# Side-chain swaps in a minibinder against bacterial superoxide dismutase

The target is a bacterial superoxide dismutase.

Target sequence: MKKPAFLSILWVIAATGTLWAAMPRADAHCQIPCGIYDDPVRFTQLEEHIATIEKSMKQIIDLADEAEHANQLVRWVMNKEDHAGQFADIVTAYFLQQRIKPAAKDDDMYNDYIEHVTLCHKMLVTVMKAKQTTDLAHCETLRALVAEFRETYFHEH

Starting minibinder: SIYDMGLAELVKYMLEKGKPDIEDARKVLKVLYKRYNNGDDISDEERAEVKEAIELLEDFLEGQ

Backbone model:
Amino acid sequence: MKKPAFLSILWVIAATGTLWAAMPRADAHCQIPCGIYDDPVRFTQLEEHIATIEKSMKQIIDLADEAEHANQLVRWVMNKEDHAGQFADIVTAYFLQQRIKPAAKDDDMYNDYIEHVTLCHKMLVTVMKAKQTTDLAHCETLRALVAEFRETYFHEH
Amino acid sequence: SIYDMGLAELVKYMLEKGKPDIEDARKVLKVLYKRYNNGDDISDEERAEVKEAIELLEDFLEGQ
Repeated sequence: MKKPAFLSILWVIAATGTLWAAMPRADAHCQIPCGIYDDPVRFTQLEEHIATIEKSMKQIIDLADEAEHANQLVRWVMNKEDHAGQFADIVTAYFLQQRIKPAAKDDDMYNDYIEHVTLCHKMLVTVMKAKQTTDLAHCETLRALVAEFRETYFHEH
Repeated sequence: SIYDMGLAELVKYMLEKGKPDIEDARKVLKVLYKRYNNGDDISDEERAEVKEAIELLEDFLEGQ
């Protein structure tokens, strides 16, 4: 008689079913993509570039009347321009070229596509202004744009 | 390394690598005029290097 093995099978099935019923189910918006891409790292890099641009601006302002610190002033100018370039490279080469897919006007994703491209264009114009000046307000604008882009980007991806 | 460059070499490198914005170039130039003219007890060699850096930036700005 195999009654003990039959009871063991029923116990295993009941335990398995209980575990499956207890697991939370994510909707489609909560599923994390199995990414070859590391999108959160790119947003962290954008934020770090803004911080470095801002620090460089402050150093340029502080050193602008310091005759004995000319070499350091030149290095901060180069650092600001380098990090503004790296910010722009992420927006163009990673997001615009690889992550933001074109959508036709009759595509359900059209409005999101246009919003993403518009935010990327605003970020590129603003980082160009940050490269061109020491106006710290451009860094605040960049932070707001990155935050808005992050919000709209992760609601779709 | 840019930390090993003298001032004139560093300015030349900056102008060749990334061509600085006009506003930033003028800020550097203002500091270099101050260093050249007002003296912080720099050597003749340092003064000549500052003069070379000034000339590089003046030429760059004239071309803008």

Nothing here was measured: all structures and effects on binding are model predictions.

## 1. Lys17 to Arg

Swapping the binder's Lys17 to Arg improves predicted binding. From its loop, the lysine only grazes the target's Met78 and Asp82, whereas arginine rests against Met78 and forms a salt bridge with Asp82, probably helped by its longer reach. Elsewhere, the binder's Met5 gains a backbone hydrogen bond to the target's Asn71. This mutant becomes the current lead.

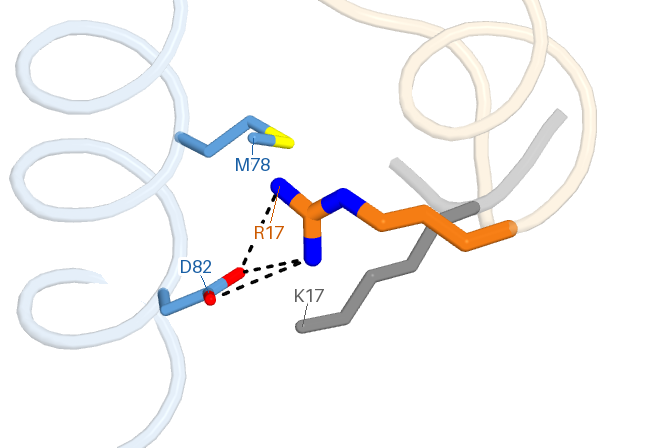
Lys17 to Arg beside the target's Met78 and Asp82, with the old side chain gray, the new one orange and target residues blue. Here and below, any dashes link polar atoms that lie close in one sampled model; only those that persist from model to model count as bonds in the text.

## 2. Leu7 to Phe

In the mutant carrying Leu7 to Phe, predicted binding is greatly diminished. Leucine, in the binder's first helix, lies against the target's Ala70 and Asn71. With phenylalanine, no reliable bound arrangement emerges. The ring may be too bulky so close to the target helix, and Leu7 stays.

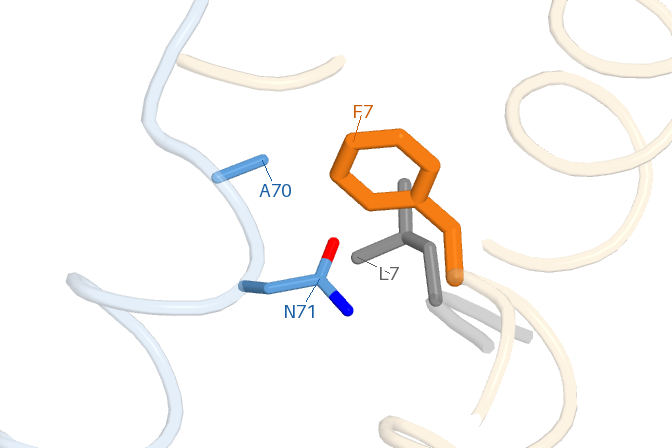
Leu7 to Phe, overlaid on the earlier design's pose, with the target's Ala70 and Asn71.

## 3. Asp24 to Asn and Val31 to Leu

With Asp24 to Asn and Val31 to Leu, both in the binder's second helix, modelled binding improves. Asp24 pairs with the target's Lys80 but also sits near the like-charged Glu81. Asparagine gives up the salt bridge, keeps contact with Val77, and hydrogen bonds to Glu81 and the Lys131 backbone.

Leu31 retains valine's contacts with the target's Ala70 and Leu73, and trades Ala64 for Asp65, Glu66 and Ala67. Relief of repulsion and broader packing could each explain the gain, which outweighs a lost hydrogen bond from the binder's Lys27 to the target's Thr134. Both swaps enter the current lead.

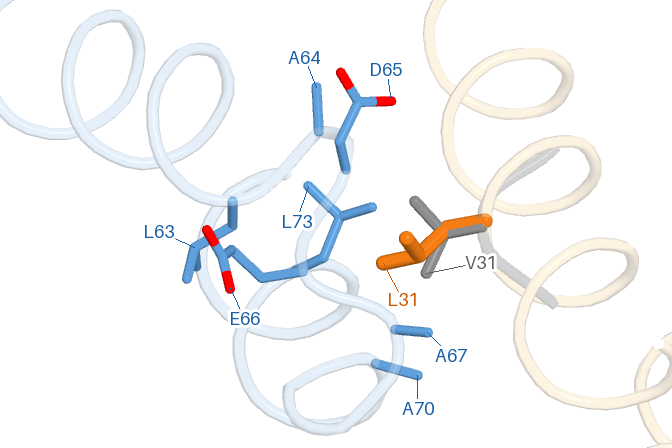
Val31 to Leu among the target's Leu63 to Ala67, Ala70 and Leu73.

## 4. Leu7 to Lys

Engineered into the current lead, Leu7 to Lys loosens predicted binding. Lysine barely reaches the target's Ala70 and Asn71, and the binder's Ile2 and Leu10 lose contact with the target's Met78. Taken with the phenylalanine result, this suggests that position 7 needs a nonpolar side chain of moderate size.

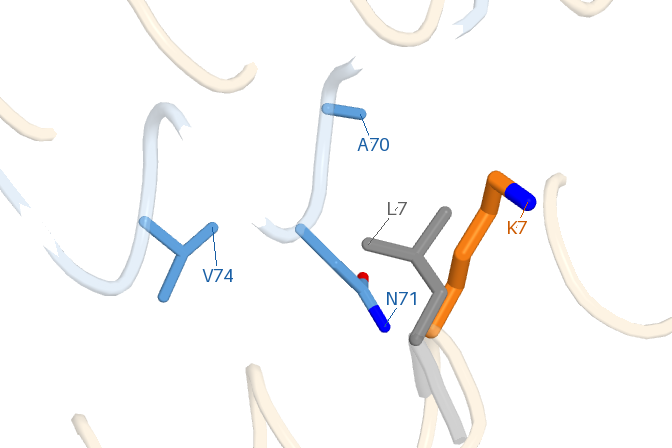
Leu7 to Lys near the target's Ala70, Asn71 and Val74.

## 5. Lys34 to Leu

Lys34 to Leu has essentially no effect on predicted binding. The lysine, in the second helix, hydrogen bonds to the backbone of the target's Asp65 and touches Ala67. Leucine cannot make that bond but packs against both residues, which may compensate. The current lead keeps Lys34.

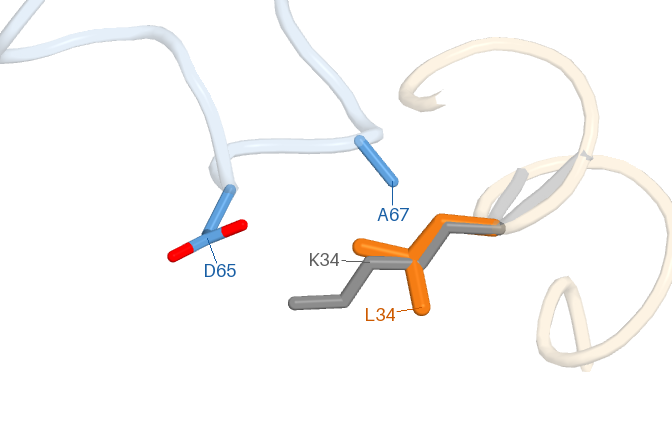
Lys34 to Leu beside the target's Asp65 and Ala67.

## 6. Met5 to Leu and Lys34 to Arg

The mutant combining Met5 to Leu with Lys34 to Arg shows sharply diminished binding in the model. In the current lead, Met5 in the opening loop bonds through backbone to the target's Asn71, while Lys34 engages Asp65 and Ala67. The mutant cannot be placed on the target with confidence, so there are no new contacts to explain why two conservative swaps cost so much, or which matters more.

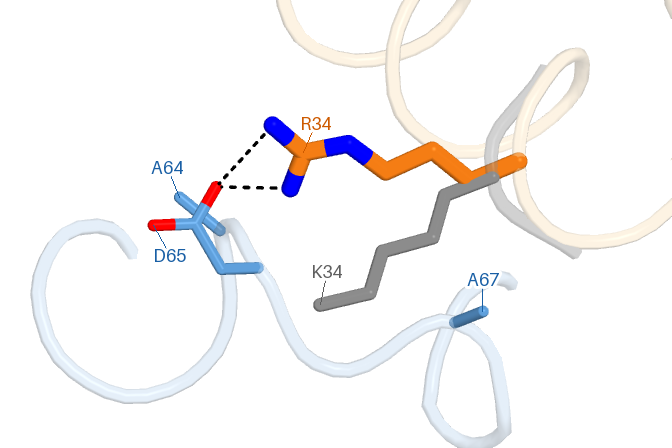
Lys34 to Arg with the target's Ala64, Asp65 and Ala67.

## 7. Leu31 to Phe

On changing Leu31 to Phe, predicted binding suffers badly. The ring reaches the target's Ala64 and His69 and leaves Asp65. However, the binder loses the packing of Leu10 on the target's Met78, that of Val28 on Val74, and the hydrogen bond from Lys34 to Asp65. The larger side chain seems to make room for itself at the expense of the wider fit.

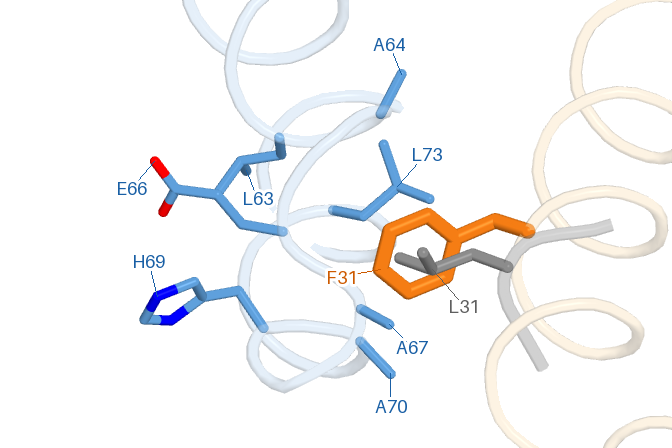
Leu31 to Phe among target residues including Ala64, His69, Ala70 and Leu73.

## 8. Asp21 to Asn and Leu31 to Met

Introduced together, Asp21 to Asn and Leu31 to Met greatly loosen modelled binding. Asn21, in the loop between the first two helices, keeps the backbone hydrogen bond to the target's Glu81 and the contact with Gln132. Met31 leaves the target's Asp65 and Glu66 for His69, and the binder's Lys34 loses both of its contacts. The resemblance to Phe31 points toward position 31, although neither swap is tested alone.

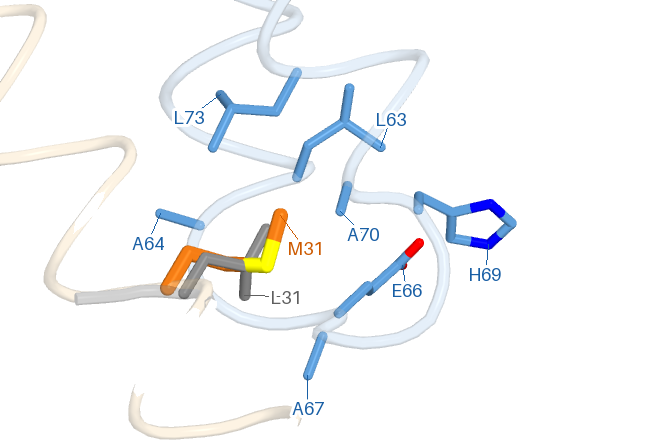
Leu31 to Met among target residues including Ala67, His69, Ala70 and Leu73.

## 9. Asp21 to Gly and Arg35 to Glu

Swapping Asp21 to Gly and Arg35 to Glu markedly weakens predicted binding. Glycine preserves the backbone bond to the target's Glu81 but has no side chain to lay against Gln132. Arg35, in the second helix, hydrogen bonds to the target's Ala67 backbone and packs against Ala67 and Glu68, whereas glutamate only skims this loop. The bond from the binder's Met5 to the target's Asn71 also disappears. Either swap could contribute.

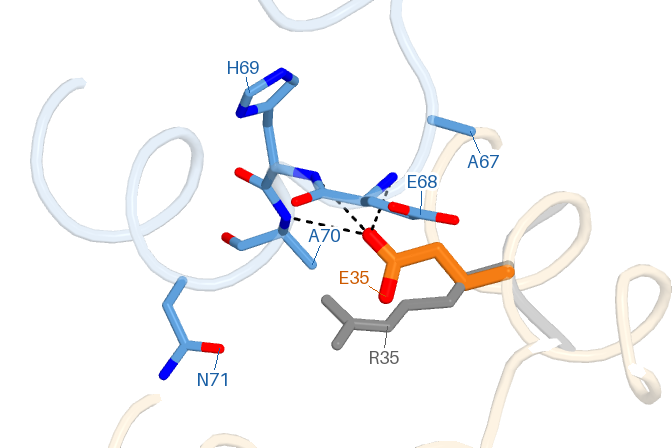
Arg35 to Glu opposite the target's Ala67 to Asn71.

## 10. Ile2 to Tyr and Val11 to Tyr

For the mutant with Ile2 to Tyr and Val11 to Tyr, computed binding is severely diminished. Ile2, in the opening loop, rests on the target's Arg75 and Met78, and Val11, in the first helix, just brushes Val74. With both tyrosines the model finds no dependable pose. Added bulk could obstruct docking or disturb the binder's fold, but the two swaps cannot be separated.

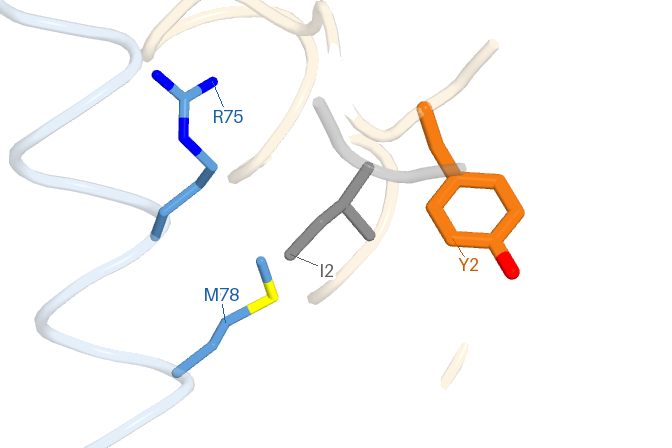
Ile2 to Tyr, overlaid on the earlier design's pose, with the target's Arg75 and Met78.

## 11. Arg35 to Glu

With Arg35 to Glu alone, predicted binding suffers heavily, so this swap could account for the ninth mutant's loss by itself. Glutamate still touches the target's Ala67 and hydrogen bonds to the backbone of Glu68 and Ala70, but the binder's Leu31 and Lys34 both leave Ala67. Arginine's long, positive side chain probably suits this acidic loop better, and the new hydrogen bonds do not make up for its removal.

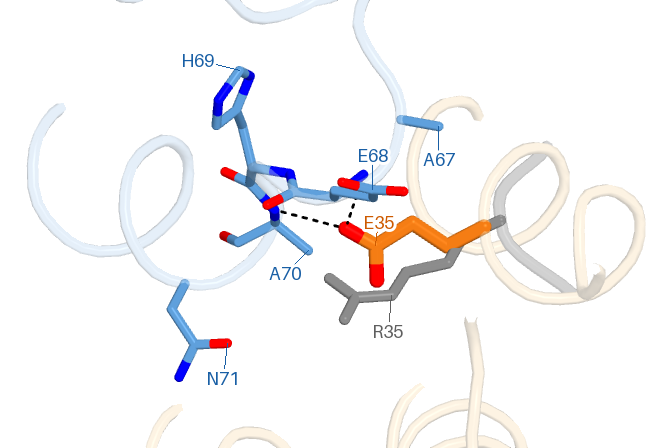
Arg35 to Glu beside the target's Ala67, Glu68, His69, Ala70 and Asn71.

## 12. Arg17 to Asn and Leu31 to Val

Built into the current lead, Arg17 to Asn and Leu31 to Val loosen predicted binding. The short, neutral asparagine makes no lasting contact, forfeiting the target's Met78 and the Asp82 salt bridge. Valine returns to the target's Ala64, Ala70 and Leu73, giving up Asp65 to Ala67. Both swaps remove contacts gained earlier, and their shares of the loss are unknown.

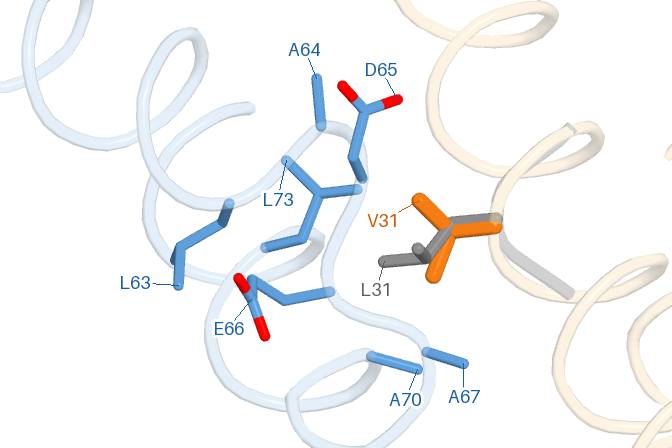
Leu31 to Val among the target's Leu63 to Ala67, Ala70 and Leu73.

## 13. Leu31 to Ile and Glu46 to Asp

The pair Leu31 to Ile and Glu46 to Asp weakens modelled binding. Isoleucine keeps all of leucine's target partners except Asp65, which now forms a salt bridge with the binder's Lys34. Position 46, in the third helix, has no persistent target contact in either form. These small changes do not clearly explain the loss. Isoleucine's different branching may matter, as may aspartate's lower helix propensity.

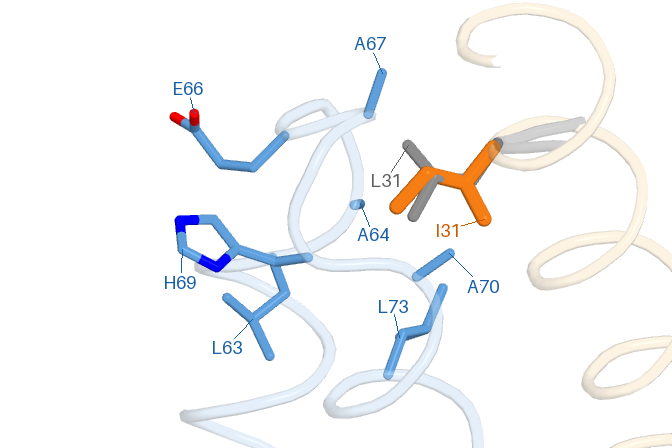
Leu31 to Ile, with the old binder overlaid on the new pose, near target residues including Glu66, Ala67, Ala70 and Leu73.

## 14. Met14 to Leu

In the Met14 to Leu mutant, predicted binding is strongly diminished. Both side chains pack from the first helix onto the target's Val74 and Met78, so the direct contacts offer little explanation. The binder's Leu10 does lose the target's Met78, and Lys34 loses Ala67. Flexible, unbranched methionine may allow a seating that leucine cannot reproduce.

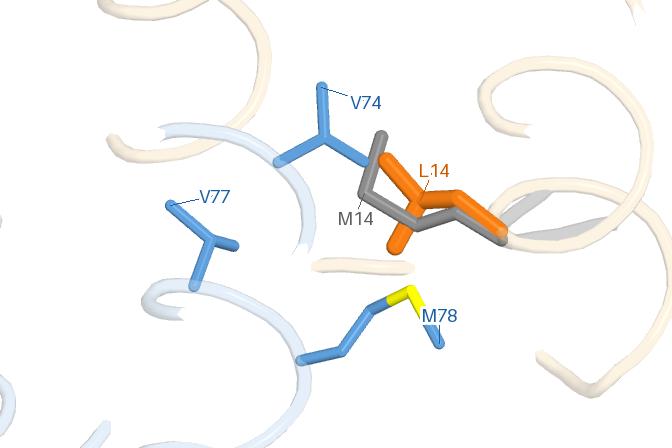
Met14 to Leu against the target's Val74, Val77 and Met78.

## 15. Lys34 to Asp

When Lys34 is changed to Asp, computed binding suffers. Aspartate keeps the contact with the target's Ala67 but loses the hydrogen bond to the Asp65 backbone. Leucine lost that bond without penalty, so the likelier causes are aspartate's lack of packing on Asp65 and its negative charge beside an acidic loop.

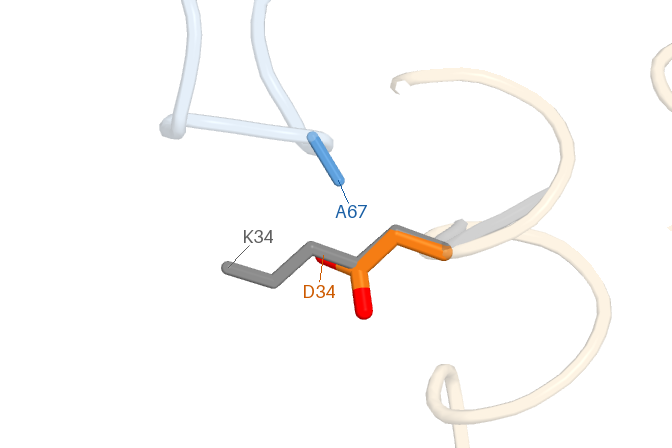
Lys34 to Asp, with the old binder overlaid on the new pose, beside the target's Ala67.

## 16. Leu7 to Phe and Leu10 to Ile

Placed in the current lead, Leu7 to Phe and Leu10 to Ile drastically loosen predicted binding. Leu10 spans the target's Asn71, Val74, Arg75 and Met78, one helical turn from Leu7 on Ala70 and Asn71. The mutant has no trustworthy pose. Phe7 alone had the same effect on an earlier lead, so little can be concluded about Ile10.

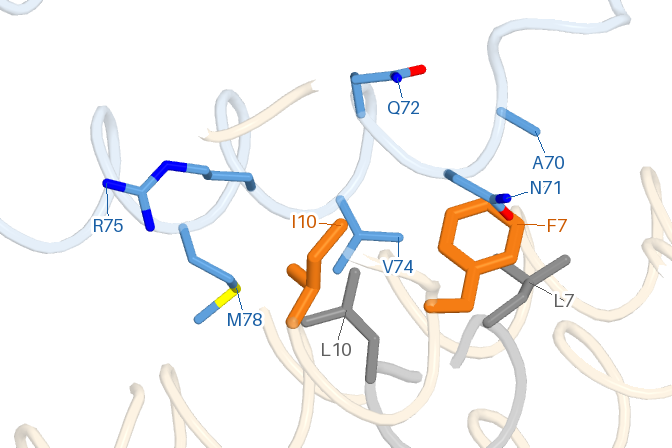
Leu7 to Phe and Leu10 to Ile along the target helix from Ala70 to Met78.

## 17. Arg17 to Asn and Arg35 to Gln

Swapping Arg17 to Asn and Arg35 to Gln greatly weakens predicted binding. Asn17 again loses the target's Met78 and Asp82. Gln35 touches Ala67 but loses the backbone hydrogen bond and the Glu68 contact. The drop exceeds that of the twelfth mutant, which also carries Asn17, hinting that even a neutral replacement for Arg35 is costly, though neither swap is isolated.

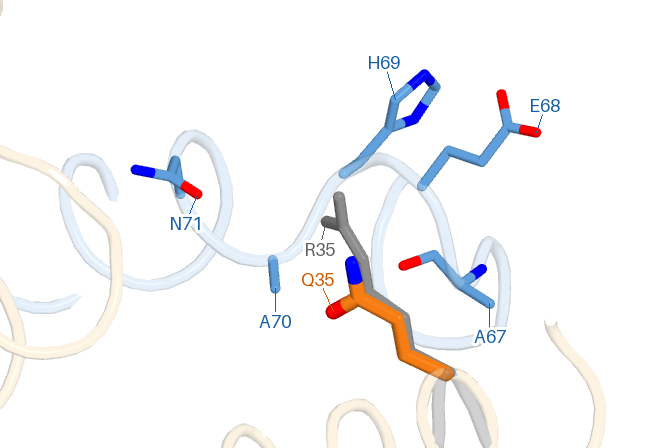
Arg35 to Gln opposite the target's Ala67 to Asn71.

## What the target wants from a binder

The best design is the third mutant, which carries Lys17 to Arg, Asp24 to Asn and Val31 to Leu. It has a confidently modelled interface and is predicted to bind far better than the start.

Final sequence: SIYDMGLAELVKYMLERGKPDIENARKVLKLLYKRYNNGDDISDEERAEVKEAIELLEDFLEGQ

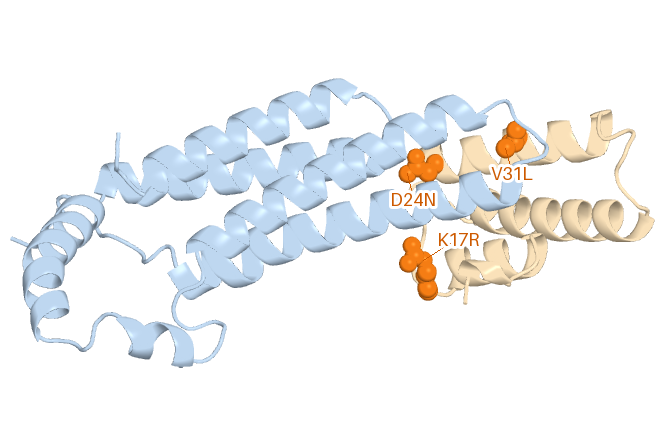
The final complex, with the target pale blue, the binder pale orange and side chains that differ from the start as orange spheres.

The predictions favor a closely fitted, largely nonpolar face against the target helix from Ala70 to Met78. The binder supplies it through Leu7, Leu10, Met14, Val28 and Leu31, flanked by Ile2, Tyr3 and Tyr13. Shape appears to matter as much as hydrophobicity: leucine is preferred at 7 and 31, and methionine at 14.

Around this face, the predictions favor long, positive side chains near the target's acids, with Arg17 at Asp82 and Arg35 at the Ala67–Glu68 loop. Position 34 accepts lysine or leucine. Neutral Asn24 appears to suit the target's Glu81, although it was only tested alongside Leu31.

The changes to avoid, by these predictions, are aromatic rings at 7 or 31, lysine at 7, leucine at 14, and negative charge at 34 or 35, where the binder faces the target's acidic loop.